The target is the transcription antitermination protein NusB from Burkholderiales.

Target sequence: MSENDPKTPAAAPAPGKPAGKGGAKGSKPQPKSSRRRSREAALQGLYEWLLSGADVGVVDAHMREQEGFDKADAAHFDALLHGCIAEAADIDAVLARHVDRRTTDLSPIEHGVLMIGAYELKHCIDIPYKVAINEAVELAKSFGGTDGHKYVNGVLDKAALDLRPVEVAAFRAQRR

Starting minibinder: MTKEEKKKELLKYLEEAYKFYDEYKKNGRTEEEKKKFIKAYKELKKKSEELFGDPRYALEPFGDDELWKEVKKD

Predicted structure:
């Protein structure tokens, strides 16, 4: 019985370098990351869905048609939009433990932001929990009222105990 | 108003804002079309605040950062 020996290296070298983002520009705003744009697109889709009840496929197609969607991370957008809608009841149940009102009493923007944050906490384990919360806070700053981001931060900090208990405990132990 | 009635009412304003955004893009992004969109967007924001206590909007043009700066001005 003979061992397989990989004799051939990869058929082609990787293509050229990825487009770099120079942090040294200083005087101009940095472009949004593709992941952040995917969250914004997902929020817009969830907003439409919360208002209309339209099929997720209709909402998905509408978001993908918008100018600038090619700058978003399409796979992450897909996961957020479809995942939040498919698991809406379970996500709402987690959120309901930590909001001061029914989830149906949240504004559609607050509700959508919290759903994205909870979904990332629950399923996107490659995103550190503090990053997931921070990105939800940034959505609330961009789309919410003056203090909406504080509310989002407070709710998701509590939800993280439910959704990422080991990671939260590890983070807190390092800080003490 | 019931929550369902509030959602239907707000959806009318969202659809109007999308209509003007599509016209703005289609008609060469002129200043006149931009003003029409900004007006429709401000009505959506005002209606959202009236109905839900939330002046936010869900329509943010991805990659239209210059337009978005205009929309966010008060």
């Amino acid at each position: 019985m003979s061992e397989n020996d990989p004799k051939t290296p990869a058929a082609a070298p990787a293509p050229g370098k990825p487009a770099g983002k120079g942090g040294a520009k200083g005087s101009k705003p940095q472009p949004k990351s593709s992941r952040r744009r995917s969250r914004e697109a997902a929020l817009q889709g969830l907003y439409e869905w919360l208002l209309s009840g339209a099929d997720v496929g209709v909402v998905d197609a509408h978001m993908r048609e918008q100018e600038g969607f090619d700058k978003a991370d399409a796979a992450h957008f897909d996961a957020l939009l479809h995942g939040c809608i498919a698991e809406a009841a379970d996500i709402d149940a987690v959120l309901a433990r930590h909001v001061d009102r029914r989830t149906t009493d949240l504004s559609p923007i607050e509700h959508g932001v919290l759903m994205i944050g909870a979904y990332e906490l629950k399923h996107c384990i490659d995103i550190p929990y503090k990053v997931a919360i921070n990105e939800a806070v940034e959505l609330a700053k961009s789309f919410g009222g003056t203090d909406g981001h504080k509310y989002v931060n407070g709710v998701l900090d509590k939800a993280a105990l439910d959704l990422r208990p080991v990671e939260v405990a590890a983070f807190r132990a390092q800080r003490r | 108003m019931t929550k369902e009635e509030k959602k239907k009412e707000l959806l009318k304003y969202l659809e109007e804002a999308y209509k003007f955004y599509d016209e703005y893009k289609k008609n060469g992004r002129t200043e006149e079309e931009k003003k029409k969109f900004i007006k429709a967007y401000k009505e959506l924001k005002k209606k959202s605040e009236e109905l839900f206590g939330d002046p936010r909007y869900a329509l943010e043009p991805f990659g239209d950062d210059e337009l978005w700066k205009e929309v966010k001005k008060d």

All structures and outcomes here were computed, and none was measured in an experiment.

The first step paired D54Q with D65W, and the model said the interface weakened sharply. The binder's loop residue Asp54 had hydrogen-bonded to the target's Ser107, while Asp65 in helix 3 had formed a salt bridge with the target's Arg37. Both charges were removed, but the variant could not be placed reliably, so the damage could not be traced to either swap.

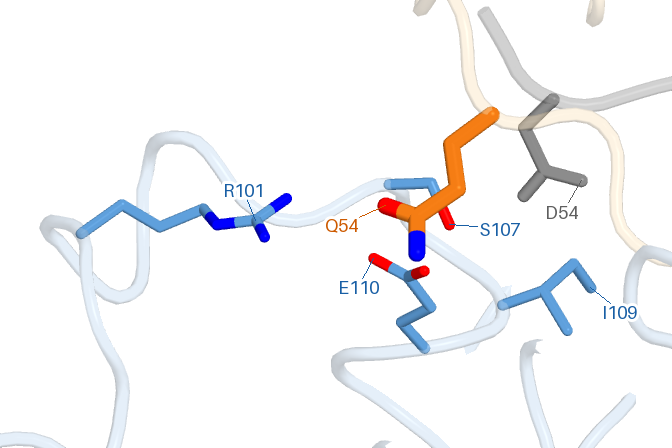
D54Q overlaid on the earlier pose, with the old side chain gray, the new one orange, and target residues including Ser107 and Glu110 blue. The close-ups each come from a single predicted structure, whose polar contacts are dashed; some don't hold up in repeat predictions, and the text doesn't count them.

With A58F in the binder's loop, predicted binding dropped steeply. Ala58 had made a backbone hydrogen bond to the target's Gln44. No trustworthy pose emerged, though a phenyl ring may have been too bulky for a stretch lying so close to the target.

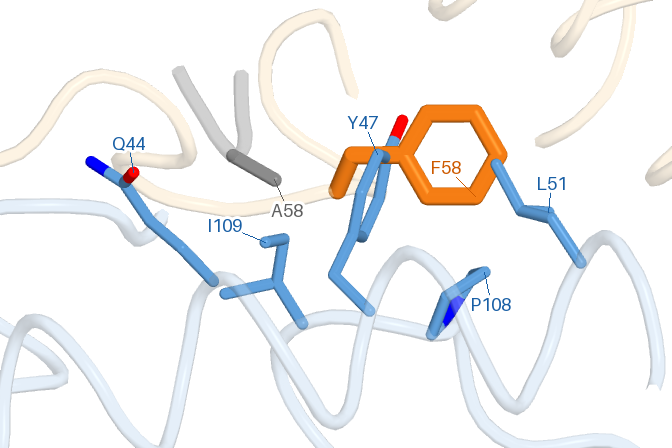
A58F overlaid on the earlier pose, near target Gln44, Tyr47 and Pro108.

The variant carrying L11Q and D54N was expected to associate far less readily than the working design, still the starting sequence. Leu11 in the binder's helix 1 had rested against target Ser52, and Asp54 had bonded to target Ser107. Making the former polar or the latter neutral could have hurt, but the binder's position was too uncertain to tell.

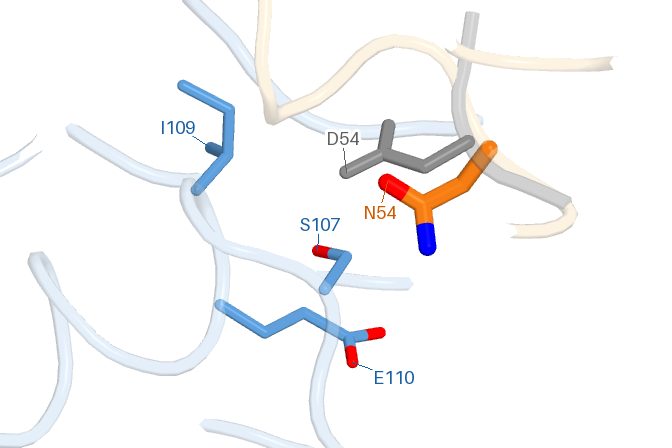
D54N overlaid on the earlier pose, beside target Ser107, Ile109 and Glu110.

Next came R29L with E60L, which greatly weakened the modelled interface. These binder loop residues had both made salt bridges, Arg29 to target Glu67 and Glu60 to target Lys32, although Glu60 also sat near the negative Glu40 of NusB. Leucine can form neither bridge, a plausible cost, though there was no dependable pose to inspect.

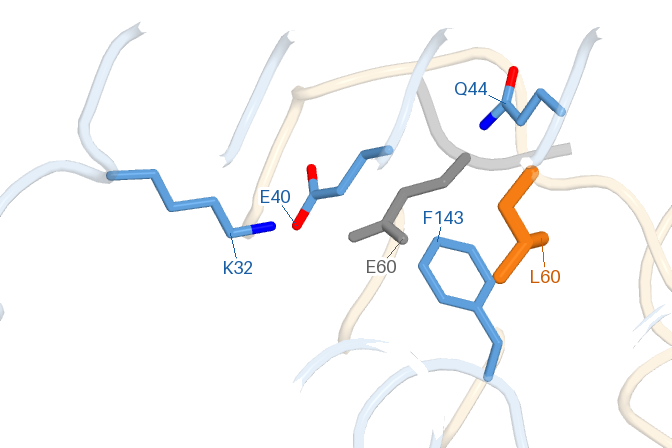
E60L overlaid on the earlier pose, among target Lys32, Glu40, Gln44 and Phe143.

Given P61R and F62A, predicted binding stayed about level, and the pair was not kept. In the binder's loop, Phe62 had lain against target Glu40, Ala41, Gly68 and Phe69, whereas alanine only grazed the surface. Binder Asp65 also lost its bridge to target Arg37. Perhaps in compensation, Arg61 hydrogen-bonded to target Gln44 and leaned on Gln66, where proline had made little contact.

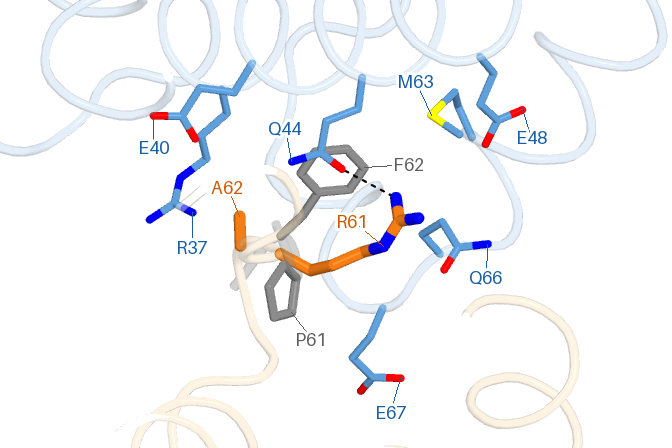
F62A and P61R, with target Arg37, Glu40, Gln44 and Gln66.

The D54Y variant was predicted to associate less readily than the working design. A large aromatic replaced the aspartate that had bonded to target Ser107, and the model found no convincing placement. This lone swap suggested that a short acidic side chain suited the spot, consistent with both earlier steps that changed it.

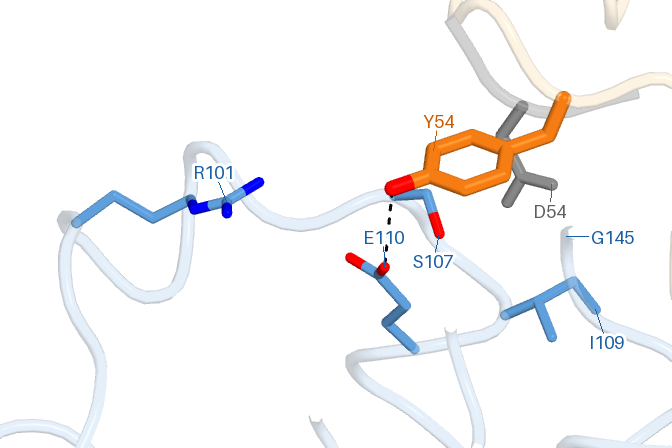
D54Y, with target Arg101, Ser107, Ile109 and Glu110.

For L11R, the model reported a weaker interface. Arginine still lay against target Ser52, as leucine had. Elsewhere, binder Tyr18 gained a hydrogen bond to target Gln44, and binder Tyr57 lost contact with target Phe143. That trade did not clearly explain the result, though this part of helix 1 may prefer a nonpolar residue.

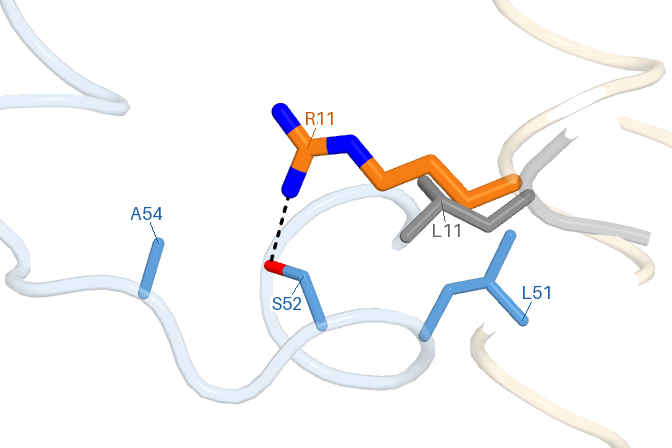
L11R beside target Leu51, Ser52 and Ala54.

With K3N and E60I, predicted binding rose, and this became the working design. In helix 1, Asn3 exchanged lysine's salt bridge to target Asp105 for a hydrogen bond to the backbone of target Thr104. Ile60 gave up the bridge to target Lys32 but kept its backbone hydrogen bond to target Gln44 and nestled against that residue. The swap also removed a negative charge beside target Glu40, which may have helped. Binder Leu11, Leu14 and Tyr18 gained contacts with target Leu51, Glu48 and Gln44, respectively. Neither swap could be credited alone.

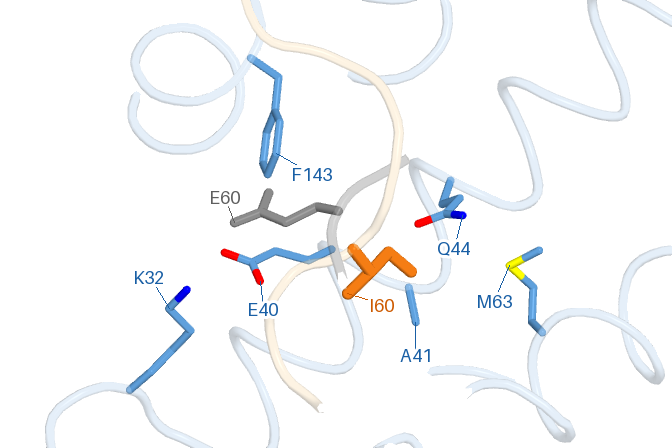
E60I among target Lys32, Glu40, Gln44 and Phe143.

Adding F52G and D65S gave a variant expected to associate much less readily. Phe52 in the binder's helix 2 had covered target Ser107 and Pro108, while Asp65 had no consistent partner at this stage. Glycine removes that ring and tends to destabilize helices, making it the likelier culprit, but the swaps were not separated and the pose was unresolved.

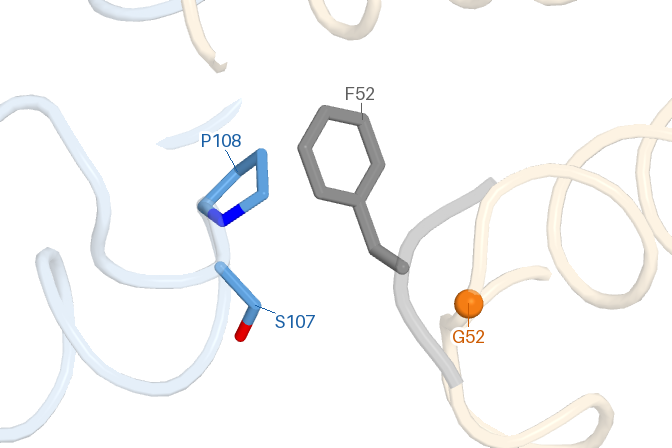
F52G overlaid on the earlier pose, next to target Ser107 and Pro108.

The following step combined L11E and R29E, and the modelled interface became far weaker. Glu11 still touched target Leu51 and Ser52, but now brought a charge against a greasy side chain. Glu29 turned the salt bridge with target Glu67 into a meeting of like charges. A new bridge from binder Lys25 to that glutamate apparently could not compensate.

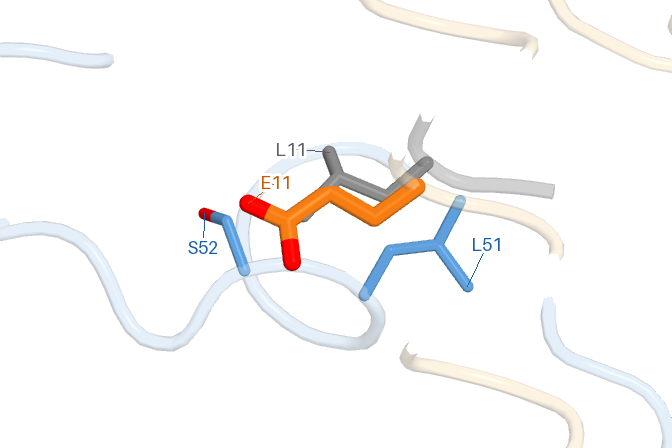
L11E against target Leu51 and Ser52.

Given A58P and L59I, computed binding improved, and both swaps were carried forward. In the working design, these two loop positions had merely brushed target Gln44. Now Pro58 met target Tyr47, while Ile59 settled against target Glu40, Leu43, Gln44 and Phe143 and made a backbone hydrogen bond to Gln44. Proline may have stiffened the loop while isoleucine filled a partly nonpolar patch.

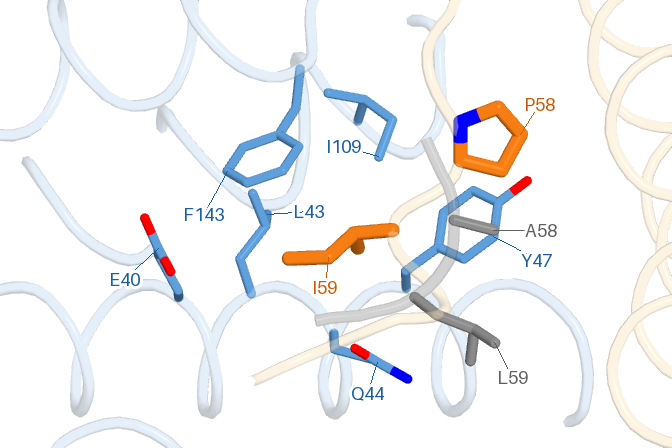
L59I and A58P, with target Leu43, Gln44, Tyr47 and Phe143.

The I62 position was changed next, by F62I, and the variant was predicted to associate more readily, so it became the working design. Binder Phe62 had contacted target Ala41, Gln44, Gln66 and Phe69, whereas isoleucine lay against target Glu40 and Phe143. Binder Pro58 lost its contact with target Tyr47. A compact hydrophobic side chain seemed to fit the remodelled loop better than the ring.

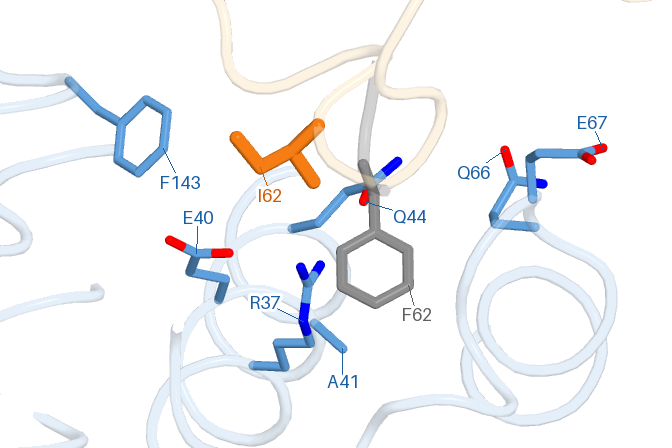
F62I among target Glu40, Ala41, Gln66 and Phe143.

The model said R56K with I60K weakened the interface. Lys56 touched target Gly144 just as arginine had. Lys60 gained a salt bridge to target Glu40, a backbone hydrogen bond to Gln44 and contact with Phe143. However, binder Ile59 came away from target Leu43 and Phe143, and binder Ile62 shifted from target Glu40 to Gln44. The lost packing may have outweighed the new polar contacts.

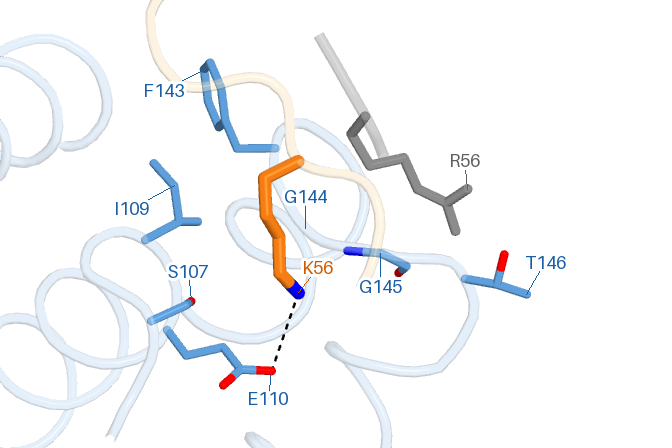
R56K near target Ser107, Glu110 and Gly144.

With K7E and I62N, predicted binding fell a long way. Position 7 in helix 1 stayed against target Leu51 despite its reversed charge. Asn62 still reached target Phe143 but no longer Glu40. A polar amide is probably a poorer partner for that ring, although such modest contact changes did not fully account for the drop.

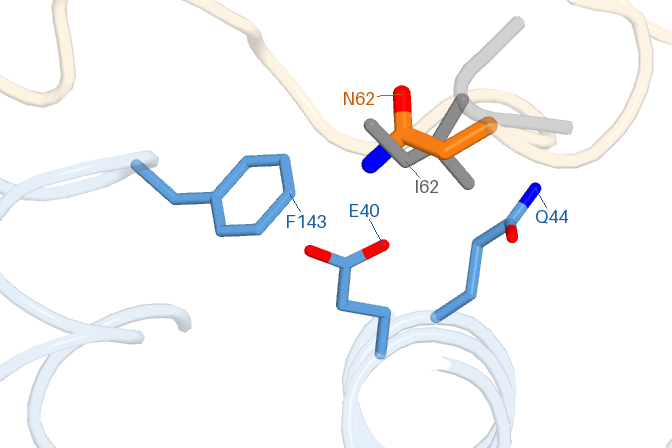
I62N with target Glu40, Gln44 and Phe143.

The variant with L44S and I59L was expected to associate far less readily than the working design. Binder Ile59 had engaged target Leu43, Gln44, Tyr47 and Phe143, while leucine only skimmed Gln44, suggesting that side-chain branching mattered. Leu44 in the binder's helix 2 had just reached target Tyr47, and serine made no lasting contact. That swap might also have loosened the binder's own fold.

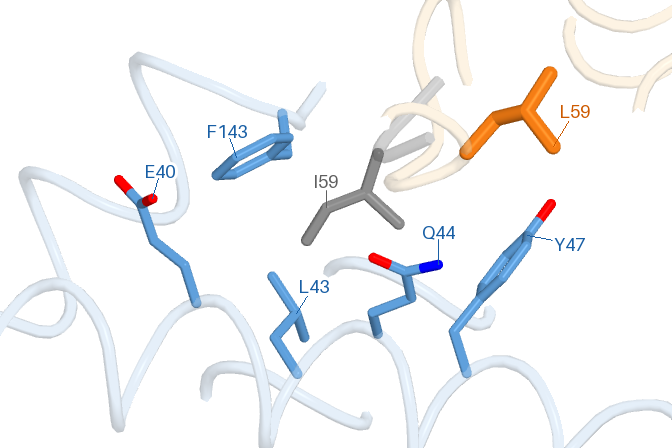
I59L among target Leu43, Gln44, Tyr47 and Phe143.

N3L weakened the interface in the model. Binder Asn3 had hydrogen-bonded to the backbone of target Thr104 and touched Asp105. Leucine still reached Thr104, but its side chain cannot make that bond. This likely explained the loss, even though binder Lys7 gained a hydrogen bond to the backbone of target Leu50.

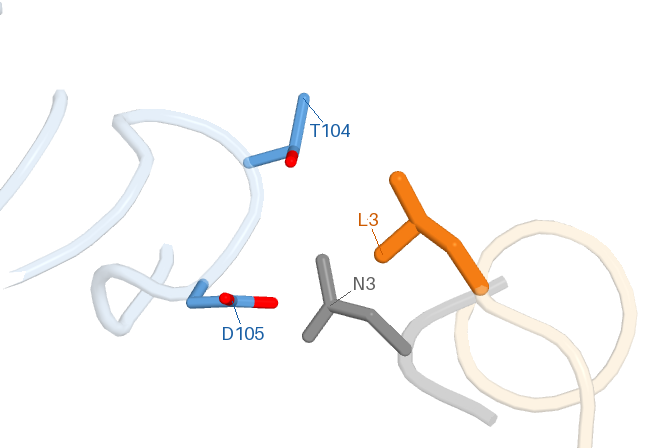
N3L beside target Thr104 and Asp105.

The best design was therefore the one from the F62I step, carrying K3N, A58P, L59I, E60I and F62I. It was predicted to bind far better than the start, with a confidently modelled interface.

Final sequence: MTNEEKKKELLKYLEEAYKFYDEYKKNGRTEEEKKKFIKAYKELKKKSEELFGDPRYPIIPIGDDELWKEVKKD

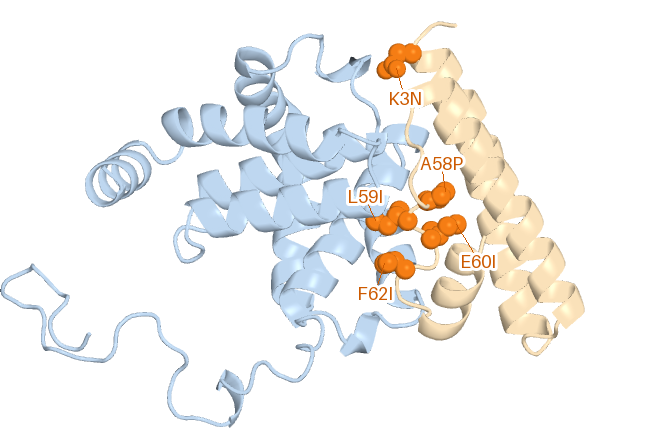
The whole final complex, with NusB pale blue, the binder pale orange, and side chains that differ from the start as orange spheres.

For NusB, the predictions favored a binder loop with compact, branched hydrophobic residues: isoleucines at 59, 60 and 62, following Pro58 and covering target Glu40, Leu43, Gln44, Tyr47 and Phe143. On helix 1, they favored a hydrogen-bonding side chain at position 3 and leucine at 11. Binder Leu10, Leu14 and Tyr18 were never varied, but added packing around target Leu51 and hydrogen bonds to target Gln44 and Glu48. The models also supported keeping binder Arg29 opposite target Glu67, Phe52 over target Pro108, and Asp54, despite its ending up near target Glu110. They disfavored aromatic bulk at binder positions 54 and 58, polar or charged residues at 11, an acid at 29, lysine at 60 and asparagine at 62, although the last three were seen only in paired swaps.